# Mutating a nanobody against a Thalassomonas YqcC family protein

This site on a YqcC family protein from Thalassomonas poses a mixed chemical problem. Aromatic and aliphatic side chains on its helices lie beside loops that present polar groups and exposed backbone. A binder has to cover the nonpolar surface without stranding the polar groups that it shields from water.

Target sequence: MNTRLHQKTSTLLSRLTTELKHQQLWQLSAVPAKALQSSQPFCCDTLTFEQWLQFVFIPKLGQMAEQKLPLPTNMALCPMAEEAFKHRGQAVAELVDIIGDLDELLSGKRAQTLFVKSS

Starting nanobody sequence: QVQLVESGGGLVQAGGSLRLSCAASGITFSIIREAWYRQDPGKQRALVARIDIFGTTKYDDSVKGRFTISRDNAKNTVHLQMNSLKPEDTAVYYCNARLLGRSGGYWGQGTQVTVSS

Modelled complex:
């Protein structure tokens, strides 16, 4: 039985994947095996943010959601996204919103400062 | 550029507790893993505990059940709660951070922990 949290996480990860493809930030080629080798746990020193999302974050969190494992409760990806995509302007508003939805879903807070809409 | 400042070290009796803190400043939004290491004189730094952005922790076998690593993203601070301290835990403790897109890591200057018998 999937929990509501795990289902929502999987849905947001699918939306994130689709939006990365729409923004032409999803690459078709693999990264070199050395870039994925664990001299560091997450290959953090060899990947761009969008590569890290594609090759590390989405697969790992997706696996955790699919296997109904405990999910992170202290997540703040929006600052990383806002810095990484700062040069793209309004075009990435949906992408940053999706990442903000993930932060809010998992941690209960939204660290997003760009493209915030008032209700 | 990230600066890491450790605090909370000191002298404590065996069986006691200490709570180490590592405050990060500068460009901290790219930090994806933090860790505590300790170093005995004349030896290499050894991993004590680490925590990643997914919340996954790892502990050296000698501290499992006694030490707990945690992260407070709002304060850009990572903590090491050390319970049931033993004289063998005496060391300089270092905070370490790894950032996305940067080679190498950042280290604090260390804080001394001394456990007397």
């Amino acid at each position: 039985m999937n929990t509501r949290l795990h289902q929502k996480t999987s849905t947001l990860l699918s939306r994130l994947t689709t939006e990365l493809k729409h923004q032409q930030l999803w690459q078709l080629s693999a990264v070199p095996a050395k870039a994925l080798q664990s001299s560091q746990p997450f290959c953090c020193d060899t990947l761009t943010f969008e590569q890290w999302l594609q090759f590390v974050f989405i697969p790992k969190l997706g696996q955790m959601a699919e296997q109904k494992l405990p999910l992170p409760t202290n997540m703040a990806l929006c600052p990383m996204a806002e810095e990484a995509f700062k040069h793209r302007g309004q075009a990435v508003a949906e992408l940053v919103d999706i990442i903000g939805d993930l932060d809010e879903l998992l941690s209960g807070k939204r660290a997003q400062t760009l493209f915030v809409k008032s209700s | 550029q990230v600066q890491l400042v450790e605090s909370g070290g000191g002298l404590v009796q065996a069986g006691g507790s200490l709570r180490l803190s590592c405050a990060a400043s500068g460009i901290t939004f790219s930090i994806i893993r933090e860790a505590w290491y300790r170093q005995d004189p004349g030896k290499q730094r050894a991993l004590v505990a680490r925590i990643d952005i997914f919340g996954t922790t790892k502990y050296d076998d000698s501290v499992k059940g006694r030490f707990t690593i945690s992260r407070d993203n709002a304060k850009n601070t990572v903590h090491l709660q050390m319970n049931s301290l033993k004289p063998e835990d005496t060391a300089v403790y270092y905070c370490n951070a790894r950032l996305l897109g940067r080679s190498g890591g950042y280290w604090g200057q260390g804080t001394q922990v001394t456990v007397s018998s």

All structures and binding effects described here are inferred by computation, and none is measured. Residues are numbered sequentially along each chain, without an antibody numbering scheme. Each design is compared with the parent sequence, meaning the best one so far. Mutations are always in the binder.

## Design 1: Gly101Gln

Gly101, in CDR3, forms a backbone-to-backbone hydrogen bond with target Cys44. Replacing it with glutamine is expected to hurt, and the parent sequence stays. The variant has no reliable pose. Glycine may permit a loop shape that glutamine disfavors here, but the contacts do not establish a cause.

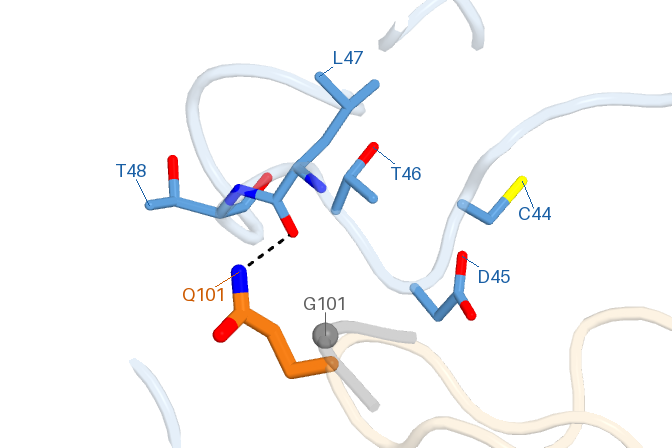
Gly101Gln near target Cys44, Asp45 and Leu47, with the old side chain gray, the new one orange and target residues blue. Throughout, dashed lines are the polar contacts of just the one model drawn; only those that persist from model to model count as bonds in the text.

## Design 2: Leu99Ile + Gly104Leu

In CDR3, Leu99 grazes target Cys44 and Gly104 makes no consistent contact. The pair of mutations is predicted to diminish binding and is dropped. No dependable pose emerges. Since neither old residue contributes much contact, added branching and bulk may act through the conformation of the loop.

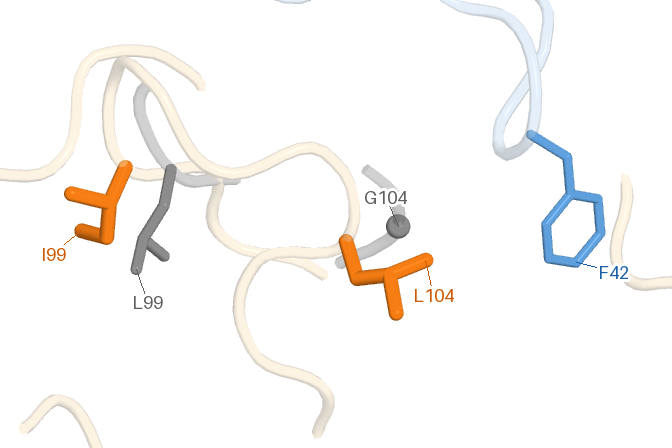
Leu99Ile + Gly104Leu with target Phe42.

## Design 3: Ser30Leu + Ile32Leu + Ile53Tyr

In CDR1, Ser30 brushes target Met80 while Ile32 rests on Cys44 and Met80. Ile53, in CDR2, lies against target Trp52. This design is predicted to bind more tightly and becomes the parent sequence.

Leu30 now covers target Phe49, Trp52 and Met80, and Leu32 meets Cys44, Asp45 and Trp52. Tyr53 spans target Trp52, Met75 and Leu77 and hydrogen-bonds to the Ala76 backbone. Nearby, binder Thr28 gains target Pro79 and Glu83, while binder Phe54 loses Phe42. Fuller burial of the hydrophobic patch probably explains the gain, although no single mutation can be credited.

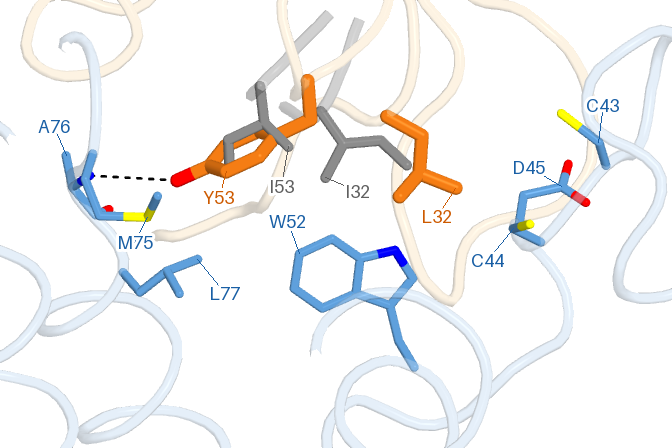
Ile53Tyr and Ile32Leu with target Cys44, Trp52, Met75, Ala76 and Leu77.

## Design 4: Leu30Phe + Tyr53Pro + Ser103Lys

Leu30 and Tyr53 hold the hydrophobic contacts just described, and Ser103 in CDR3 skims target Asp45. The combination is a much poorer predicted binder and is discarded.

The pose shifts. Phe30 moves onto target Met75 and Leu77, keeping Trp52 but leaving Phe49 and Met80. Pro53 only grazes target Pro72, and Lys103 forms no salt bridge with Asp45. Losing the tyrosine's reach and hydrogen bond is a plausible contributor.

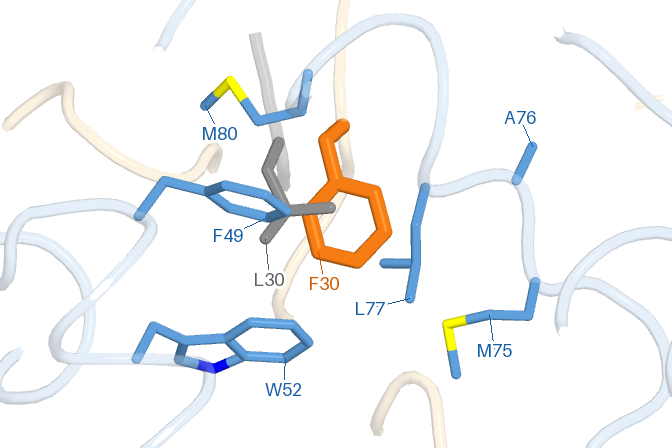
Leu30Phe with target Phe49, Trp52, Met75, Leu77 and Met80.

## Design 5: Phe29Ala + Glu34Met

Both positions are in CDR1, where Phe29 now has only a glancing contact with target Met80 and Glu34 has no stable partner. These mutations are expected to help, and both are carried forward.

Ala29 and Met34 engage the target no more than their predecessors. Elsewhere, binder Phe54 gains target Trp52 as Tyr53 loses it, and binder Leu100 gains Cys44. The contacts offer no clear explanation, so the benefit may come indirectly from how the loops settle.

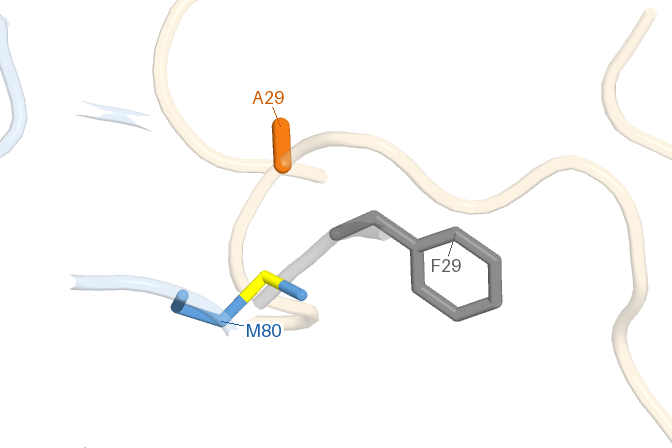
Phe29Ala with target Met80.

## Design 6: Phe54Thr + Gly101Met

Phe54, in CDR2, sits against target Trp52, Phe57 and Lys60, while the Gly101 backbone now pairs with that of target Asp45. Together the mutations are predicted to be very harmful, and neither is kept. The complex cannot be placed with confidence. Threonine probably covers too little of the aromatic surface, though methionine's share of the loss is unknown.

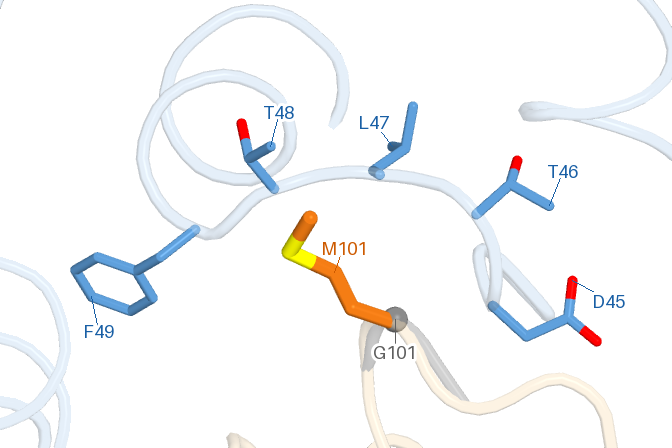
Gly101Met, laid onto the parent pose, with target Asp45, Leu47 and Phe49.

## Design 7: Ile27Leu + Leu32Val + Leu100Tyr

Ile27 in CDR1 lightly touches target Met80, and Leu32 contacts Cys44 and Trp52. Leu100 in CDR3 nestles among target Cys44, Leu47, Phe49 and Trp52. The variant is predicted to bind far more weakly, leaving the parent sequence in place. Its pose is uncertain. Tyrosine may be too large for the space around Leu100, and the shorter valine may also lose packing.

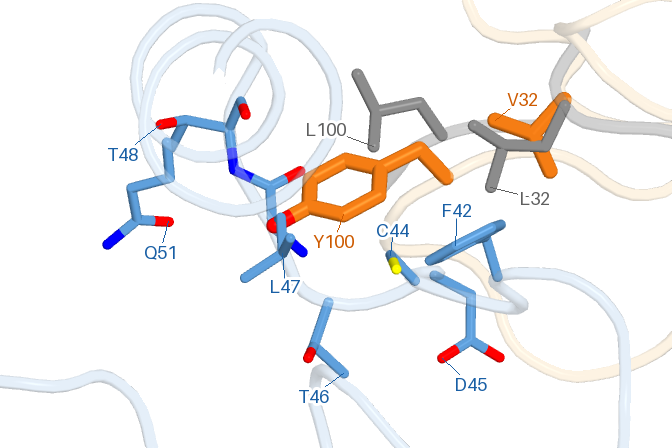
Leu100Tyr and Leu32Val, laid onto the parent pose, with target Phe42, Cys44, Asp45 and Leu47.

## Design 8: Tyr53Ala + Leu100Pro

Tyr53 contacts target Met75 and Leu77 and bonds to the Ala76 backbone, while Leu100 occupies its hydrophobic niche. This pair is expected to hurt severely and is set aside. No credible pose remains. Both mutations remove nonpolar surface, and proline also constrains the backbone, so both CDRs may lose their hold.

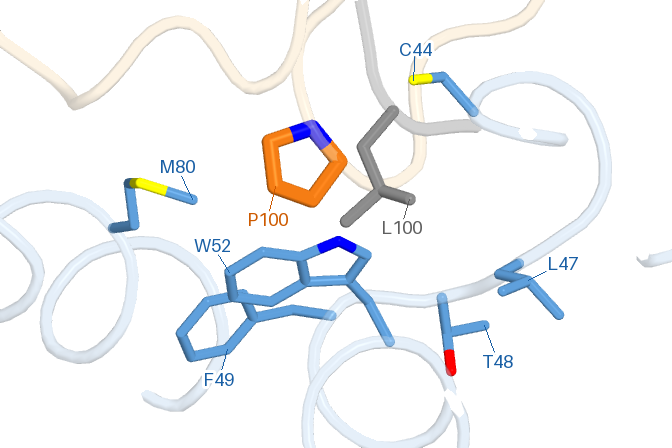
Leu100Pro with target Cys44, Leu47, Phe49 and Trp52.

## Design 9: Leu30Tyr + Asp52Ile + Tyr53Asp

Leu30 lies on target Trp52 and Met80, binder Asp52 in CDR2 grazes target Phe42, and Tyr53 contacts Met75, Ala76 and Leu77. The mutations are predicted to diminish binding sharply and are not retained. The binding mode is unresolved. Aspartate at 53 would put a charge against nonpolar side chains, a likely penalty that cannot be separated from the other changes.

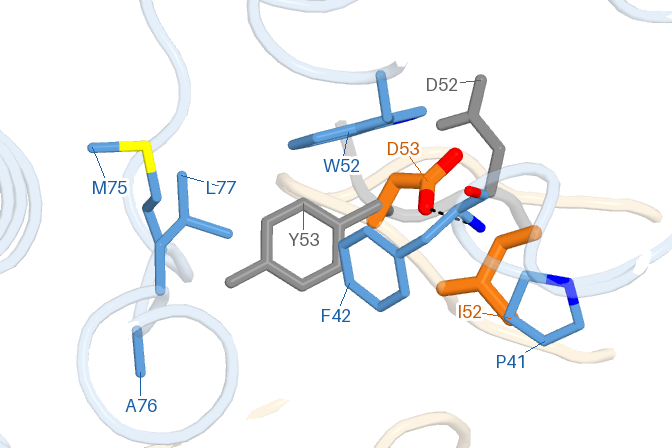
Tyr53Asp and Asp52Ile with target Phe42, Trp52, Met75 and Leu77.

## Design 10: Leu100Trp

Leu100 is surrounded by target Cys44, Leu47, Phe49 and Trp52. Tryptophan makes a far poorer predicted binder, so leucine stays. The variant yields no trustworthy pose. Because this mutation stands alone, it suggests that hydrophobicity is insufficient here: the side chain must also fit, consistent with the tyrosine and proline designs.

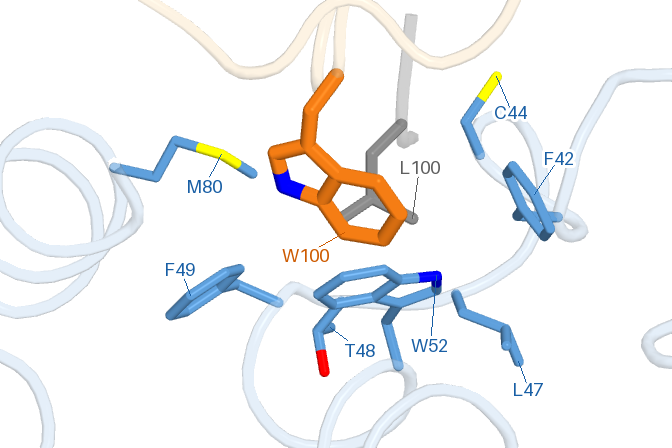
Leu100Trp with target Cys44, Leu47, Phe49, Trp52 and Met80.

## Design 11: Leu32His

Leu32 contacts target Cys44 and Trp52, where loop meets helix. Histidine is predicted to boost binding, and this design becomes the parent sequence.

His32 rests on target Cys44 and Asp45 and hydrogen-bonds to Asp45 and the Cys43 backbone. Binder Arg33 gains bonds to the backbone of target Ser38 and Gln40, and Leu30 regains Phe49. The imidazole probably suits this boundary because it can both pack and satisfy polar groups, whereas leucine can only pack.

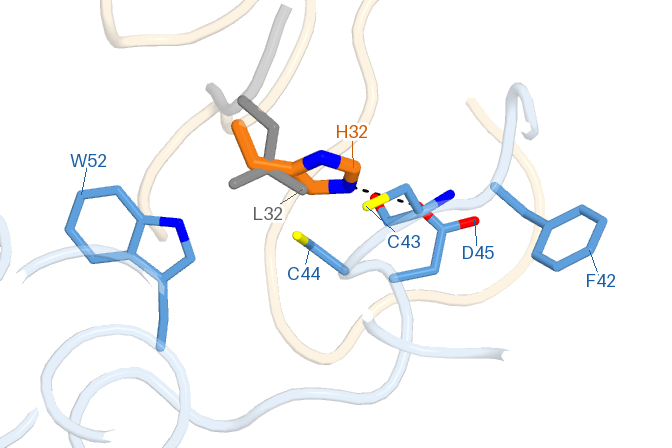
Leu32His with target Cys43, Cys44, Asp45 and Trp52.

## Design 12: Tyr53Arg + Gly101Tyr + Gly104Leu

Tyr53 contacts target Trp52, Met75, Ala76 and Leu77. Gly101 pairs with the backbone of target Asp45 and Leu47, and Gly104 brushes Asp45. The set is predicted to be highly harmful and is dropped. No pose is well supported. Arginine may be a poor match for the nonpolar patch, and replacing both glycines could distort CDR3.

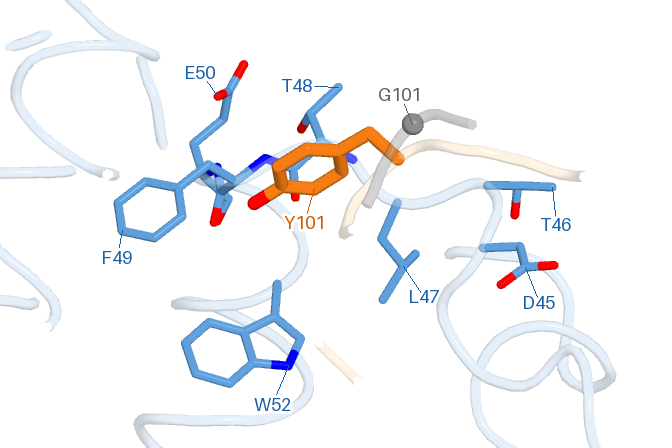
Gly101Tyr, laid onto the parent pose, with target Asp45, Leu47, Phe49 and Trp52.

## Design 13: Leu30Ser + His32Ile + Lys58Val

Leu30 covers target Phe49, Trp52 and Met80, His32 bonds to Cys43 and Asp45, and Lys58 in CDR2 has no lasting contact. This design is predicted to bind much more weakly, and the parent sequence stands.

Ser30 merely grazes target Met80, Ile32 keeps only Cys44, and Val58 remains unengaged. Binder Arg33 loses its bonds to target Ser38 and Gln40. Restoring the starting residues at 30 and 32 probably sacrifices both hydrophobic burial and polar anchoring.

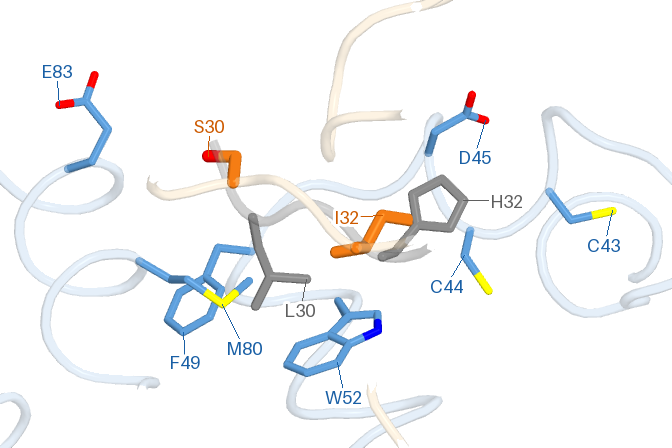
His32Ile and Leu30Ser with target Cys43, Asp45, Phe49, Trp52 and Met80.

## Design 14: Gly101Glu

Gly101 forms main-chain hydrogen bonds with target Asp45 and Leu47. Glutamate is predicted to be harmless but brings no clear gain, so glycine is retained. Glu101 preserves those bonds and adds contact with target Thr48. The backbone pairing therefore appears able to accommodate a side chain. Why glutamine fares differently is unclear, although it is tested in an earlier parent sequence.

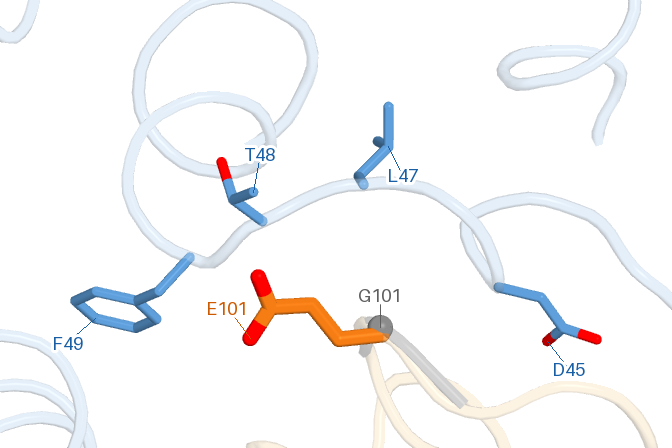
Gly101Glu with target Asp45, Leu47 and Thr48.

## Design 15: Arg33Pro

Arg33, in CDR1, hydrogen-bonds to the backbone of target Ser38, Gln40 and Pro41. Proline is expected to hurt greatly and is not adopted. Pro33 makes no persistent contact, and CDR1 rearranges its packing, with Leu30 leaving target Phe49. Proline cannot donate hydrogen bonds and restricts the backbone, so lost anchoring and an altered loop probably both matter.

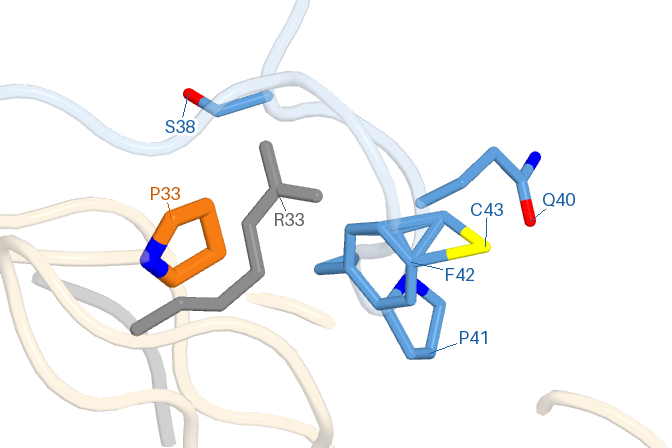
Arg33Pro with target Ser38, Gln40 and Pro41.

## Design 16: His32Pro + Tyr53Val

His32 bonds to target Cys43 and Asp45, while Tyr53 bonds to Ala76 and covers Trp52, Met75 and Leu77. The mutations are predicted to diminish binding markedly and are discarded. Pro32 retains only target Cys44, and Val53 just brushes Trp52, Pro72 and Met75. These small nonpolar replacements give up hydrogen bonds and coverage at both positions, which likely accounts for the loss.

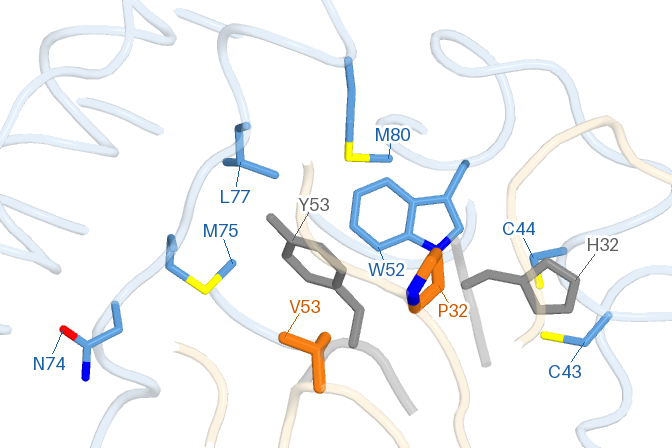
Tyr53Val and His32Pro with target Cys43, Cys44, Trp52, Met75 and Leu77.

## The final design and the target's preferences

Design 11 is the best overall, a much better predicted binder than the starting nanobody, with a confidently modelled interface. It carries Phe29Ala + Ser30Leu + Ile32His + Glu34Met + Ile53Tyr.

Final sequence: QVQLVESGGGLVQAGGSLRLSCAASGITALIHRMAWYRQDPGKQRALVARIDYFGTTKYDDSVKGRFTISRDNAKNTVHLQMNSLKPEDTAVYYCNARLLGRSGGYWGQGTQVTVSS

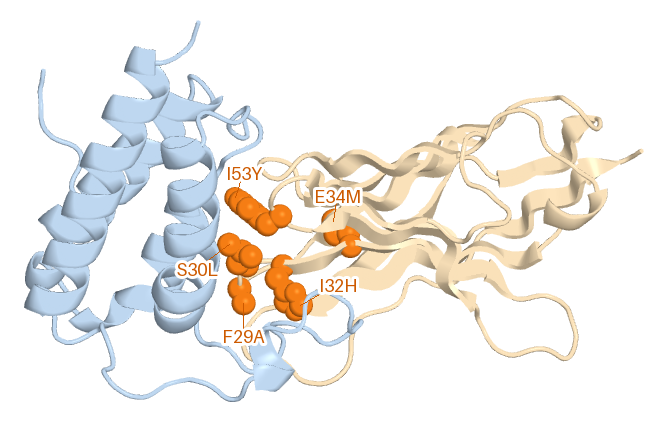
The whole final complex, with the target pale blue, the binder pale orange and side chains that differ from the start as orange spheres.

The predictions favor well-fitted hydrophobic residues around target Trp52. Binder Leu30 and Leu100 cover it together with Phe49, Tyr53 extends to Met75 and Leu77 while bonding to Ala76, and Phe54 reaches Val56, Phe57 and Lys60. Support for positions 30, 53 and 54 comes only from combined mutations.

Along the target loop from Ser38 to Leu47, the predictions favor hydrogen bonding. Binder His32 engages Cys43 and Asp45, Arg33 holds the loop backbone, and Arg98 forms a salt bridge with Asp45. Binder positions 101 and 102 contribute backbone pairing, with glycine or glutamate acceptable at 101 in the final background.

The clearest changes to avoid are tryptophan at 100 and proline at 33, each predicted to be very harmful alone. With less certainty, the predictions also disfavor small or charged residues at 53, threonine at 54, and a purely aliphatic residue in place of His32.